A minibinder against an actinomycete ribonuclease H family protein

The binder covered a patch of helices and loops on a ribonuclease H family protein from Actinomycetes. Aromatic and polar side chains lined the helical part, and beside them ran a loop bearing serine, threonine and arginine. All structures and binding changes described here were computed, with a modelled interface score standing in for laboratory measurement.

Target sequence: MIIVSTDGSCLRNPGGAIGWAWVNHHGPSASGGAGTGTNQIAELRAVLEAILAHPGSEPLLIESDSQYAIKCASEWISGWRRNGWRTSTGGAVRNVEIIKQIDRAINTRPGPVRFRWVRGHVGNYFNEQADT

Starting binder, 73 residues: SNNMSKTRVLVRFLKDGSFEVFVNGRFWESFDSDAGDYSRDASIEERKEGVIELLDQIGFKESFVYAFILEEN

A model of the two together, with the target as the first chain:
């Protein structure tokens, strides 16, 4: 099993610069950013990048301290896929573009992807090199 | 009487920006402020808007009866 911790942040949320990172517990890590975004987008982007960076058949466990990101990817995504990515009032689901990318990344990966919410620890241990 | 047919949703905002959702008097779920897409210094109206938008995304209906309270600690 591959275990990867993820984290995302946004300066002056919403609208400020975002950063995301993932750390494989056996060594590899990566980080990135964009000039604008939200905390939600940063957390979702960390999850997406972690999945894309770990292709293969081995079970992949993604950890995040974002309840929003975990619930999007593990709980709510199947219902959204089935209902056409719509809210109760008929509008598009917020952040739908990146959520669809996560959905595709999960479903095209040969091995299973699983999610675990963890209380606030990831960025502090593994993001020192990314210049907090 | 059909009082029990109405869905009642209470949202309780905590001082740290998180919120709790109760459905028909029972705790349903808790969320941090990221789920409501608002900053820690957001106004109460911005927080309400963010929570309503989240709940709409995950299946809560406009026809439900919503109430909001602030919990000061």

The binder's third strand lay against the target's Lys71 and Trp76, and the following loop reached the target's Gln40, Gln67 and Arg94. The binder's helix also met Trp76 and Arg94 and, with the loop after it, engaged the target's Thr87, Ser88 and Thr89. A script chose the mutations, all in the binder. Each trial was built on and compared with the best design so far, called the template.

Trial 1 put serine in place of Asp32 and glycine in place of Asp37, and predicted affinity fell sharply. Both positions lay in the loop after the third strand. Asp32 had hydrogen-bonded through its backbone to the target's Gln67, while Asp37 had rested against the target's Gln40 and formed a salt bridge with its Arg94. The variant could not be placed reliably on the target. Serine keeps a backbone's bonding groups, so the missing carboxylate at 37 seemed the likelier cause.

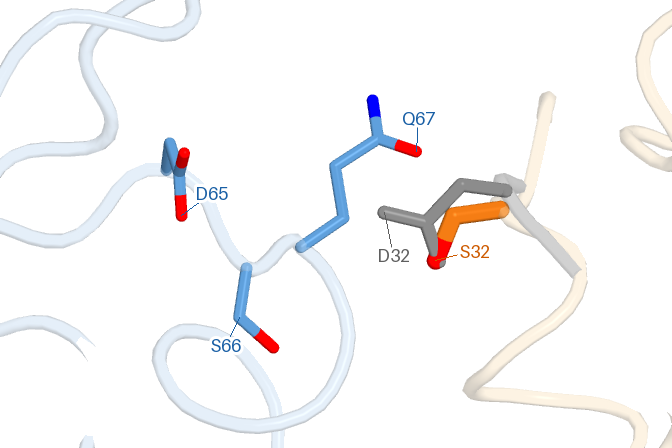
Serine in place of Asp32, overlaid on the template's pose near target Asp65, Ser66 and Gln67, with the old side chain gray, the new one orange and target residues blue. Throughout, dashed lines are the polar contacts of just the one model drawn; only those that persist from model to model count as bonds in the text.

Trial 2, with arginine in place of Phe31 and methionine in place of Leu54, was predicted to be very harmful. Phe31, on the strand, had packed against the target's Lys71 and Trp76, and Leu54, on the helix, against the same tryptophan. No dependable pose remained. A positive charge beside the lysine may have been unwelcome, though methionine could have contributed.

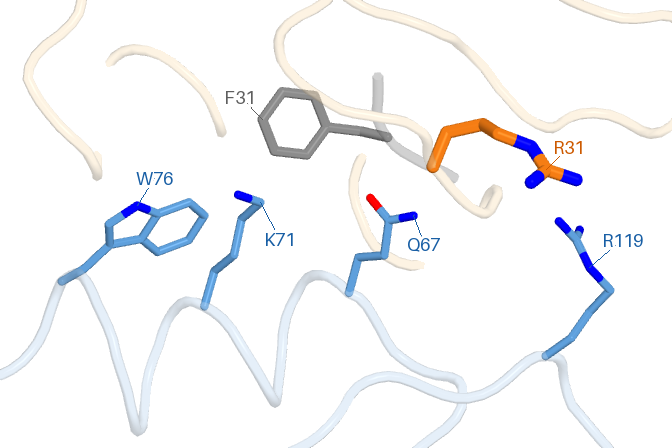
Arginine in place of Phe31, with target Gln67, Lys71, Trp76 and Arg119.

Leucine in place of Asp56 and lysine in place of Phe60 made trial 3 far inferior by the score. Asp56, on the helix, had hydrogen-bonded to the target's Thr87, Ser88 and Thr89 through side chain and backbone, and the backbone of Phe60 had also bonded to Ser88. Leucine's side chain cannot accept hydrogen bonds, which may explain why the modelled complex became uncertain.

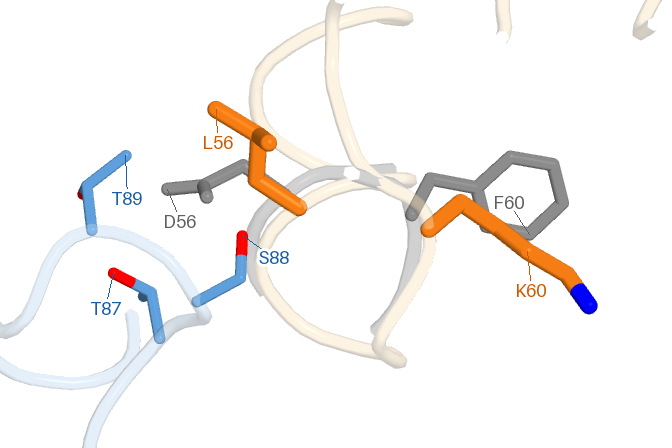
Leucine in place of Asp56 and lysine in place of Phe60, with target Thr87, Ser88 and Thr89.

In trial 4, tyrosine in place of Asp37 and asparagine in place of Glu62 were predicted to impair binding severely. Glu62, in the loop beyond the helix, had leaned on the target's Thr89. No trustworthy arrangement emerged, plausibly because a bulky neutral ring could not replace the aspartate's salt bridge to the target's Arg94.

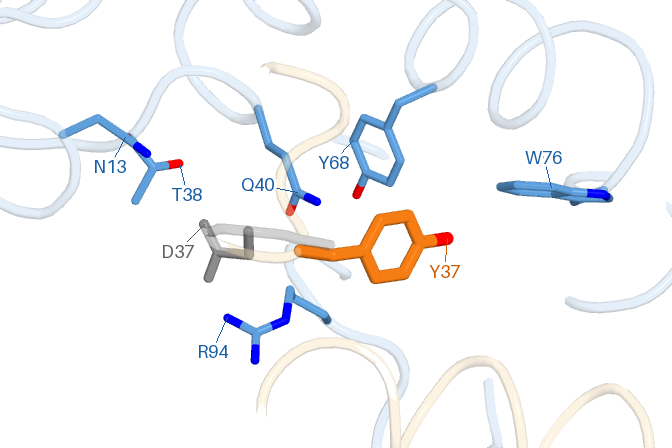
Tyrosine in place of Asp37, overlaid on the template's pose near target Gln40, Tyr68, Trp76 and Arg94.

Trial 5 combined leucine in place of Asp37 with tyrosine in place of Glu53, and predicted affinity decreased greatly. The two acids, one from the loop and one from the helix, had both paired with the target's Arg94. Removing both charges probably cost an anchor, and the binder's position was left unresolved.

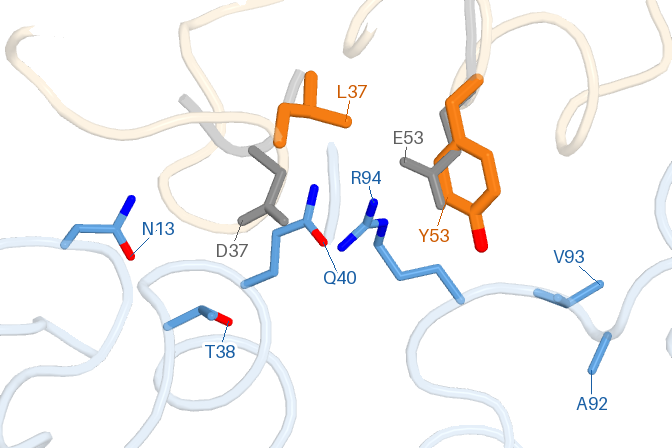
Leucine in place of Asp37 and tyrosine in place of Glu53, overlaid on the template's pose near target Gln40, Val93 and Arg94.

Aspartate in place of both Ser39 and Glu62, in trial 6, was predicted to be harmful. Ser39 had grazed the target's Asn13, whereas its replacement made no lasting contact. The shorter acid at 62 only brushed the target's Ser88 and Thr89, where glutamate had packed against Thr89. The binder also sat differently, so these local changes may not have been the whole explanation.

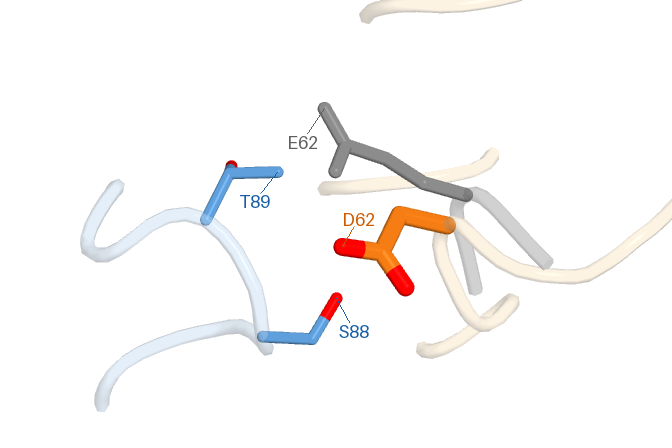
Aspartate in place of Glu62 near target Ser88 and Thr89, with the template overlaid on the variant's pose.

Trial 7 placed glutamate in place of Asp56 and asparagine in place of Lys61. Predicted affinity fell steeply, and no reliable pose was found. Lys61 had only skimmed the target's Ser88, so suspicion rested on position 56. Glutamate kept the charge but added a methylene group, perhaps too much for the close hydrogen bonding to the target's loop.

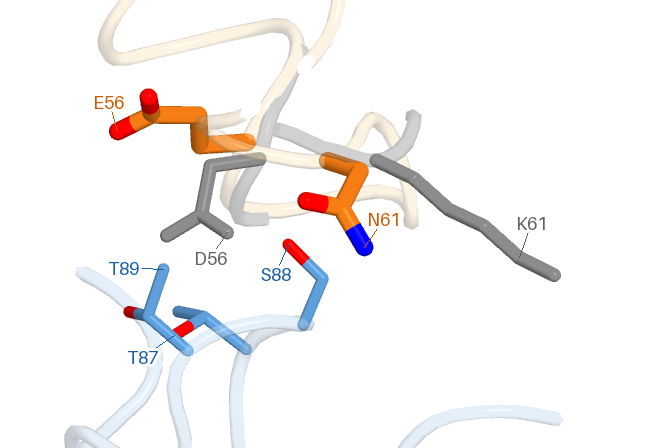
Glutamate in place of Asp56 and asparagine in place of Lys61, with target Thr87, Ser88 and Thr89.

With leucine in place of Phe31 and valine in place of Ala35, trial 8 showed a large rise in predicted affinity. Leucine stayed against the target's Lys71 but gave up Trp76. Alanine had offered a backbone hydrogen bond to the target's Gln40, whereas valine packed against its Gln67, Tyr68 and Trp76. The binder's Asp34 also no longer sat close to the like-charged target Glu43. A branched nonpolar group plausibly suited this aromatic surface, although neither mutation was tested alone. This design became the template.

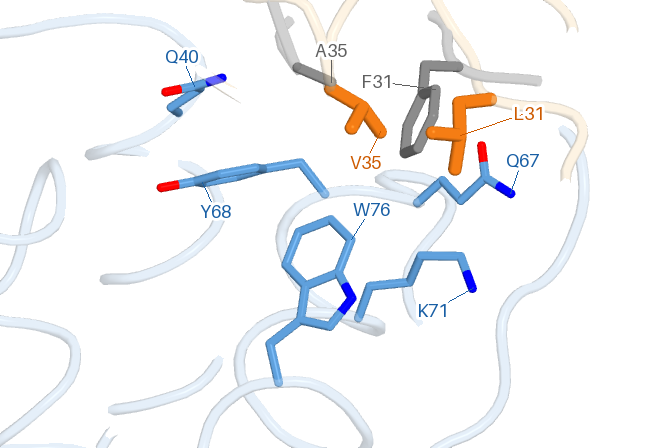
Valine in place of Ala35 and leucine in place of Phe31, with target Gln40, Gln67, Tyr68, Lys71 and Trp76.

Trial 9, with glutamine in place of Leu54 and proline in place of Glu62, was predicted to be harmless, scoring about the same. Glutamine still lay against the target's Trp76 and proline against its Thr89. The binder's Asp34 gained packing on target Ser66 and Tyr68, while the binder's Glu29 lost packing on target Lys71 and its Ser30 lost a backbone bond to target Gln67. These shifts may have cancelled, and the template was kept.

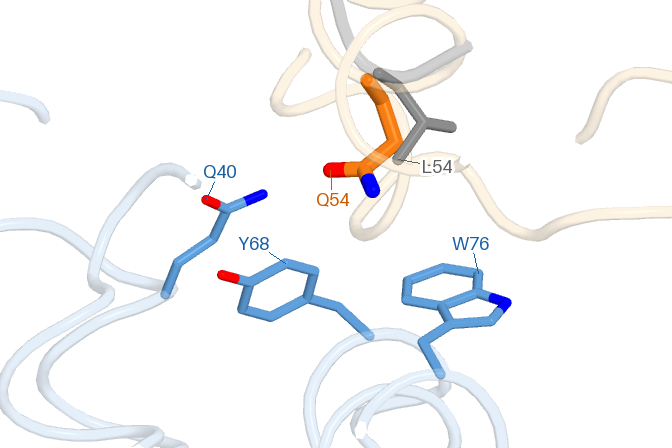
Glutamine in place of Leu54, with target Gln40, Tyr68 and Trp76.

Tyrosine in place of Asp37 and glutamate in place of Leu54 were predicted to be very harmful in trial 10, which yielded no convincing pose. The salt bridge to the target's Arg94 was again forfeited, and a charge replaced the leucine lying on the target's Trp76. Either could have mattered, but every replacement of Asp37 had now accompanied a large decrease.

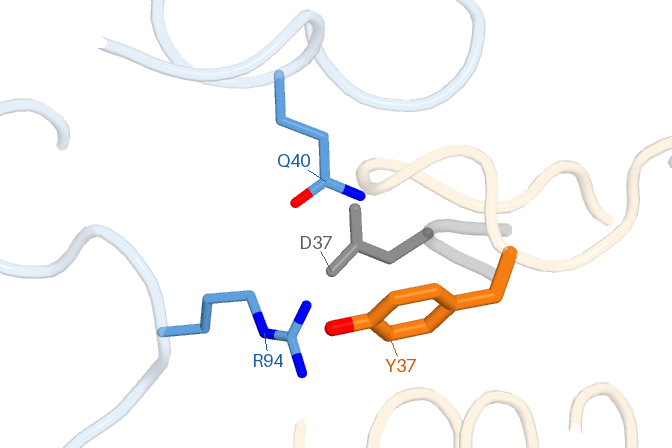
Tyrosine in place of Asp37, overlaid on the template's pose near target Gln40 and Arg94.

In trial 11, glutamine in place of Glu53 and serine in place of Phe60 lowered predicted affinity. The neutral amide hardly reached the target's Arg94, where glutamate had packed and formed a salt bridge. Serine lost the backbone bond to the target's Ser88, and the binder's Glu62 left target Thr89, although its Asp56 gained packing on target Thr87. Both sites appeared to have loosened.

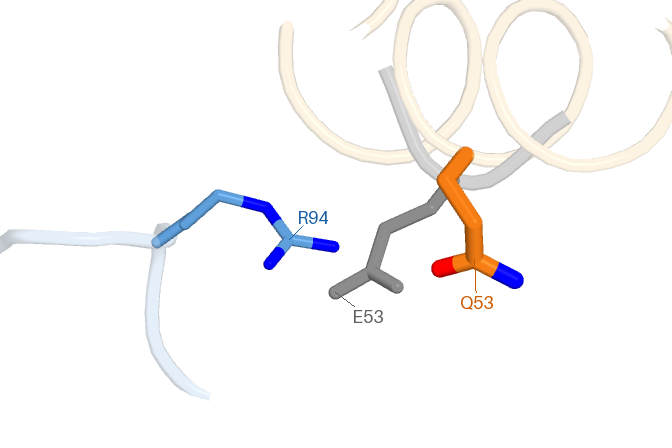
Glutamine in place of Glu53, with target Arg94.

Trial 12 introduced serine in place of Glu29 and phenylalanine in place of Ile58, and was far inferior by the score. Glu29, on the strand, had formed a salt bridge with the target's Lys71, despite lying near its Glu75. Ile58, on the helix, had packed against the target's Trp76. The lost charge pair or crowding by the larger ring could explain why the pose became doubtful.

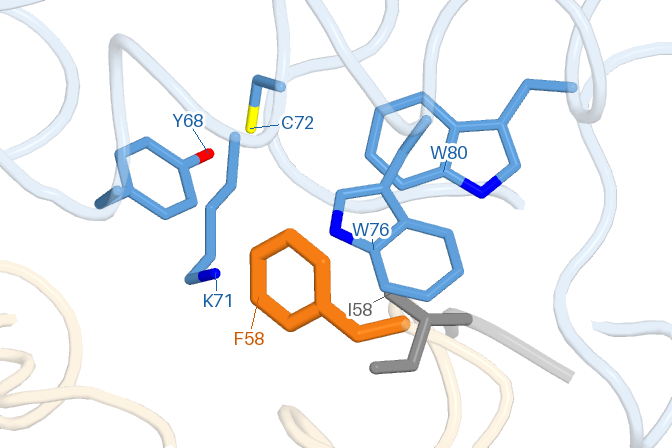
Phenylalanine in place of Ile58, with target Tyr68, Lys71, Trp76 and Trp80.

Predicted affinity fell heavily in trial 13, with glycine in place of Asp34 and alanine in place of Gln57. Asp34 had hydrogen-bonded to the target's Ser66 and, through its backbone, to Gln40. Gln57 had lain against the target's Thr87 and Arg94, bonding to the arginine's backbone and, through its own backbone, to Trp80. Neither small replacement could supply side-chain hydrogen bonds, a likely reason that no secure pose was obtained.

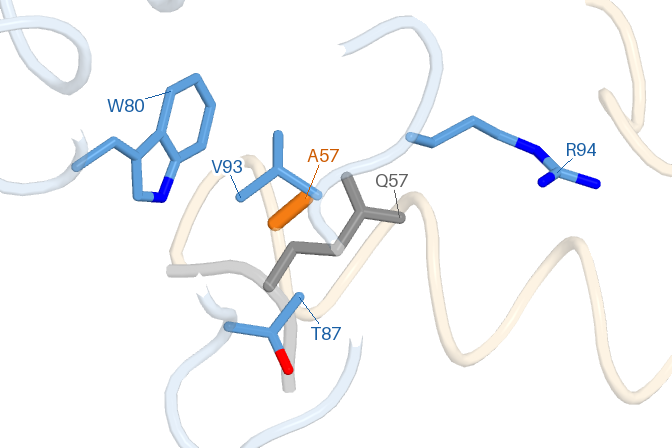
Alanine in place of Gln57, with target Trp80, Thr87, Val93 and Arg94.

Trial 14 carried aspartate in place of Ser30 and serine in place of Leu31, a pair predicted to impair binding greatly. These strand residues had supplied a backbone bond to the target's Gln67 and packing on its Lys71, respectively. The variant had no well-defined placement. Serine, like arginine earlier, may have been too polar to cover the lysine's hydrocarbon stem.

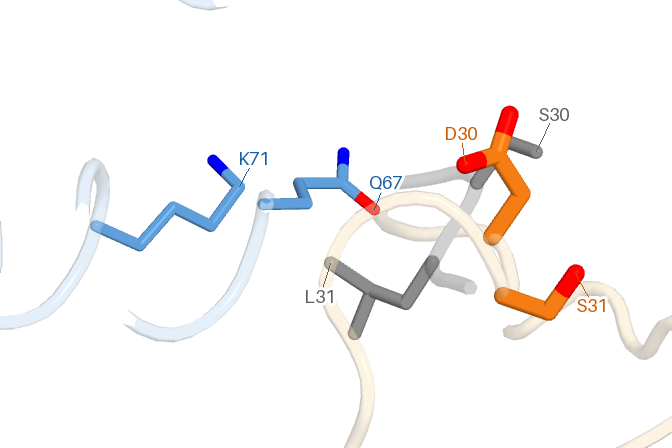
Serine in place of Leu31 and aspartate in place of Ser30, overlaid on the template's pose near target Gln67 and Lys71.

In trial 15, serine in place of Asp32 and proline in place of Arg40 were predicted to be helpful. Serine kept the backbone bond to the target's Gln67, neither residue at binder position 40 touched the target consistently, and the binder's Asp34 gained packing on target Ser66. The contacts explained little, though proline may have stiffened the loop. The result pointed further toward the loss of Asp37 as the trouble in trial 1. This design became the template.

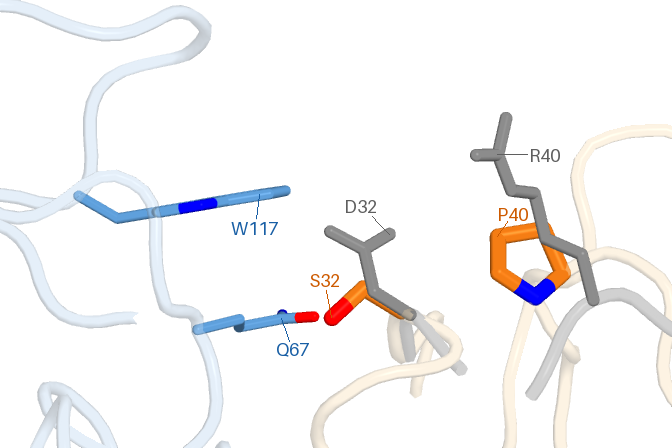
Serine in place of Asp32 and proline in place of Arg40, with target Gln67 and Trp117.

Trial 16 restored aspartate in place of Ser32 and alanine in place of Val35, and predicted affinity decreased sharply. Aspartate kept the backbone bond to the target's Gln67 and added packing there, but alanine touched only the target's Tyr68, where valine had also reached Gln67. The binder's Asp34 lost its packing on target Ser66 and its bonds to the backbones of target Gln67 and Tyr68. Since an earlier template had accommodated Asp32, the loss of valine was the likelier cause.

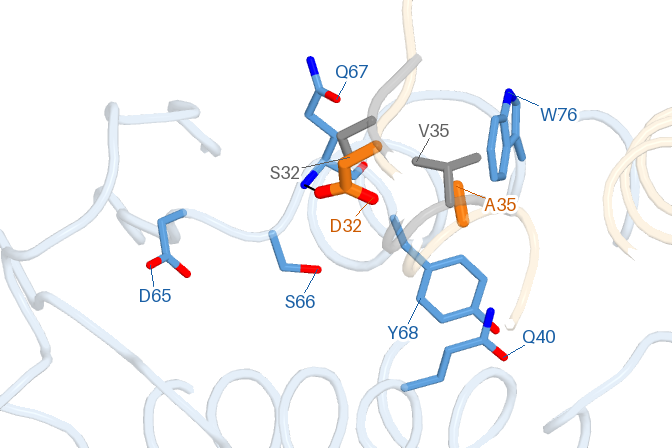
Alanine in place of Val35 and aspartate in place of Ser32, with target Ser66, Gln67, Tyr68 and Trp76.

Valine in place of Ile58 and serine in place of Phe60 left trial 17 inferior by the score. Valine kept contact with the target's Trp76 and added Trp80. As in trial 11, serine lost the backbone bond to target Ser88, the binder's Glu62 left target Thr89, and its Asp56 gained target Thr87. The repetition suggested that phenylalanine helped hold this binder loop in position.

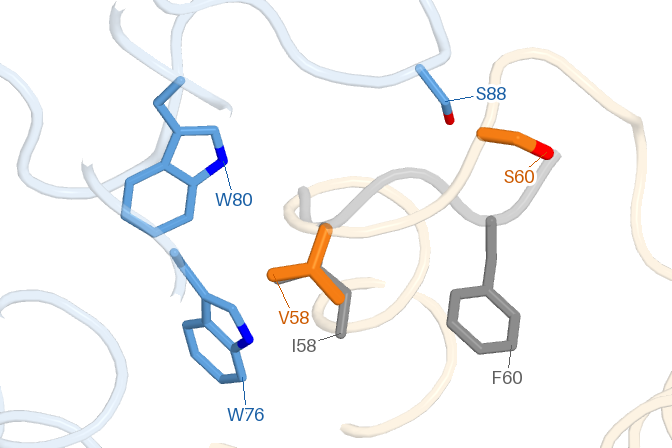
Valine in place of Ile58 and serine in place of Phe60, with target Trp76, Trp80 and Ser88.

Trial 18, with tyrosine in place of Glu53 and tryptophan in place of Ile58, was predicted to be very harmful. Tyrosine packed on the target's Arg94 without a salt bridge, and tryptophan still met the target's Trp76. However, the binder's Leu54 lost Trp76 and its Asp56 lost backbone bonds to target Ser88, while its Lys61 gained packing on target Thr89. The larger rings may have shifted the helix.

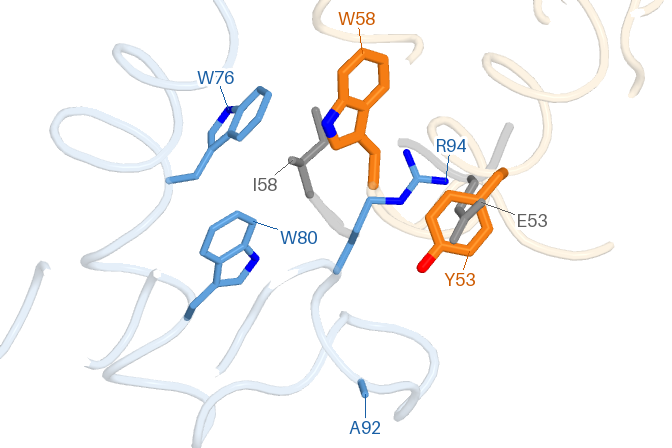
Tyrosine in place of Glu53 and tryptophan in place of Ile58, with target Trp76, Trp80, Ala92 and Arg94.

The best design was that of trial 15, carrying Leu31, Ser32, Val35 and Pro40. It was far superior to the starting binder by the score, and its interface was modelled with confidence.

Final binder: SNNMSKTRVLVRFLKDGSFEVFVNGRFWESLSSDVGDYSPDASIEERKEGVIELLDQIGFKESFVYAFILEEN

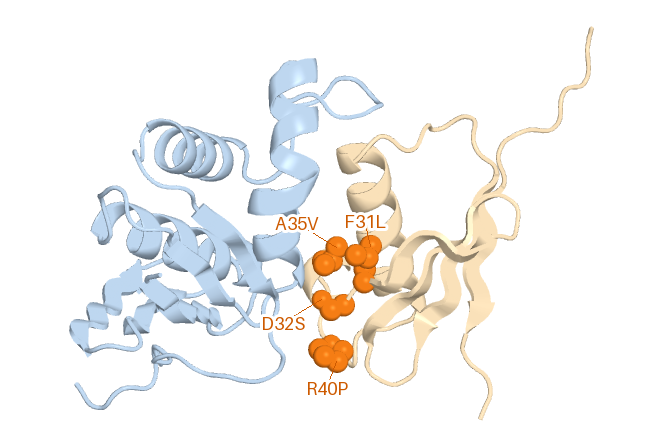
The final complex, with the target pale blue, the binder pale orange and side chains differing from the start as orange spheres.

Because mutations came in pairs, preferences at single positions remained inferences. The predictions favored acids at binder positions 37 and 53 for the target's Arg94, and probably at 29 for its Lys71. They favored aspartate at 56 and glutamine at 57 along the target's Thr87 to Arg94 loop, supported by phenylalanine at 60, and aspartate at 34 beside the target's Ser66. Moderate nonpolar side chains suited the rest: leucine at 31 against the target's Lys71, valine at 35 against its Gln67 and Tyr68, and isoleucine at 58 against its Trp76. Serine at 32 and proline at 40 helped as a pair, while 54 and 62 allowed some variation. The predictions argued against neutralizing the partners of Arg94, lengthening Asp56 or making it nonpolar, placing polar groups at 31, shrinking Val35 or Phe60, and introducing aromatic rings at 58.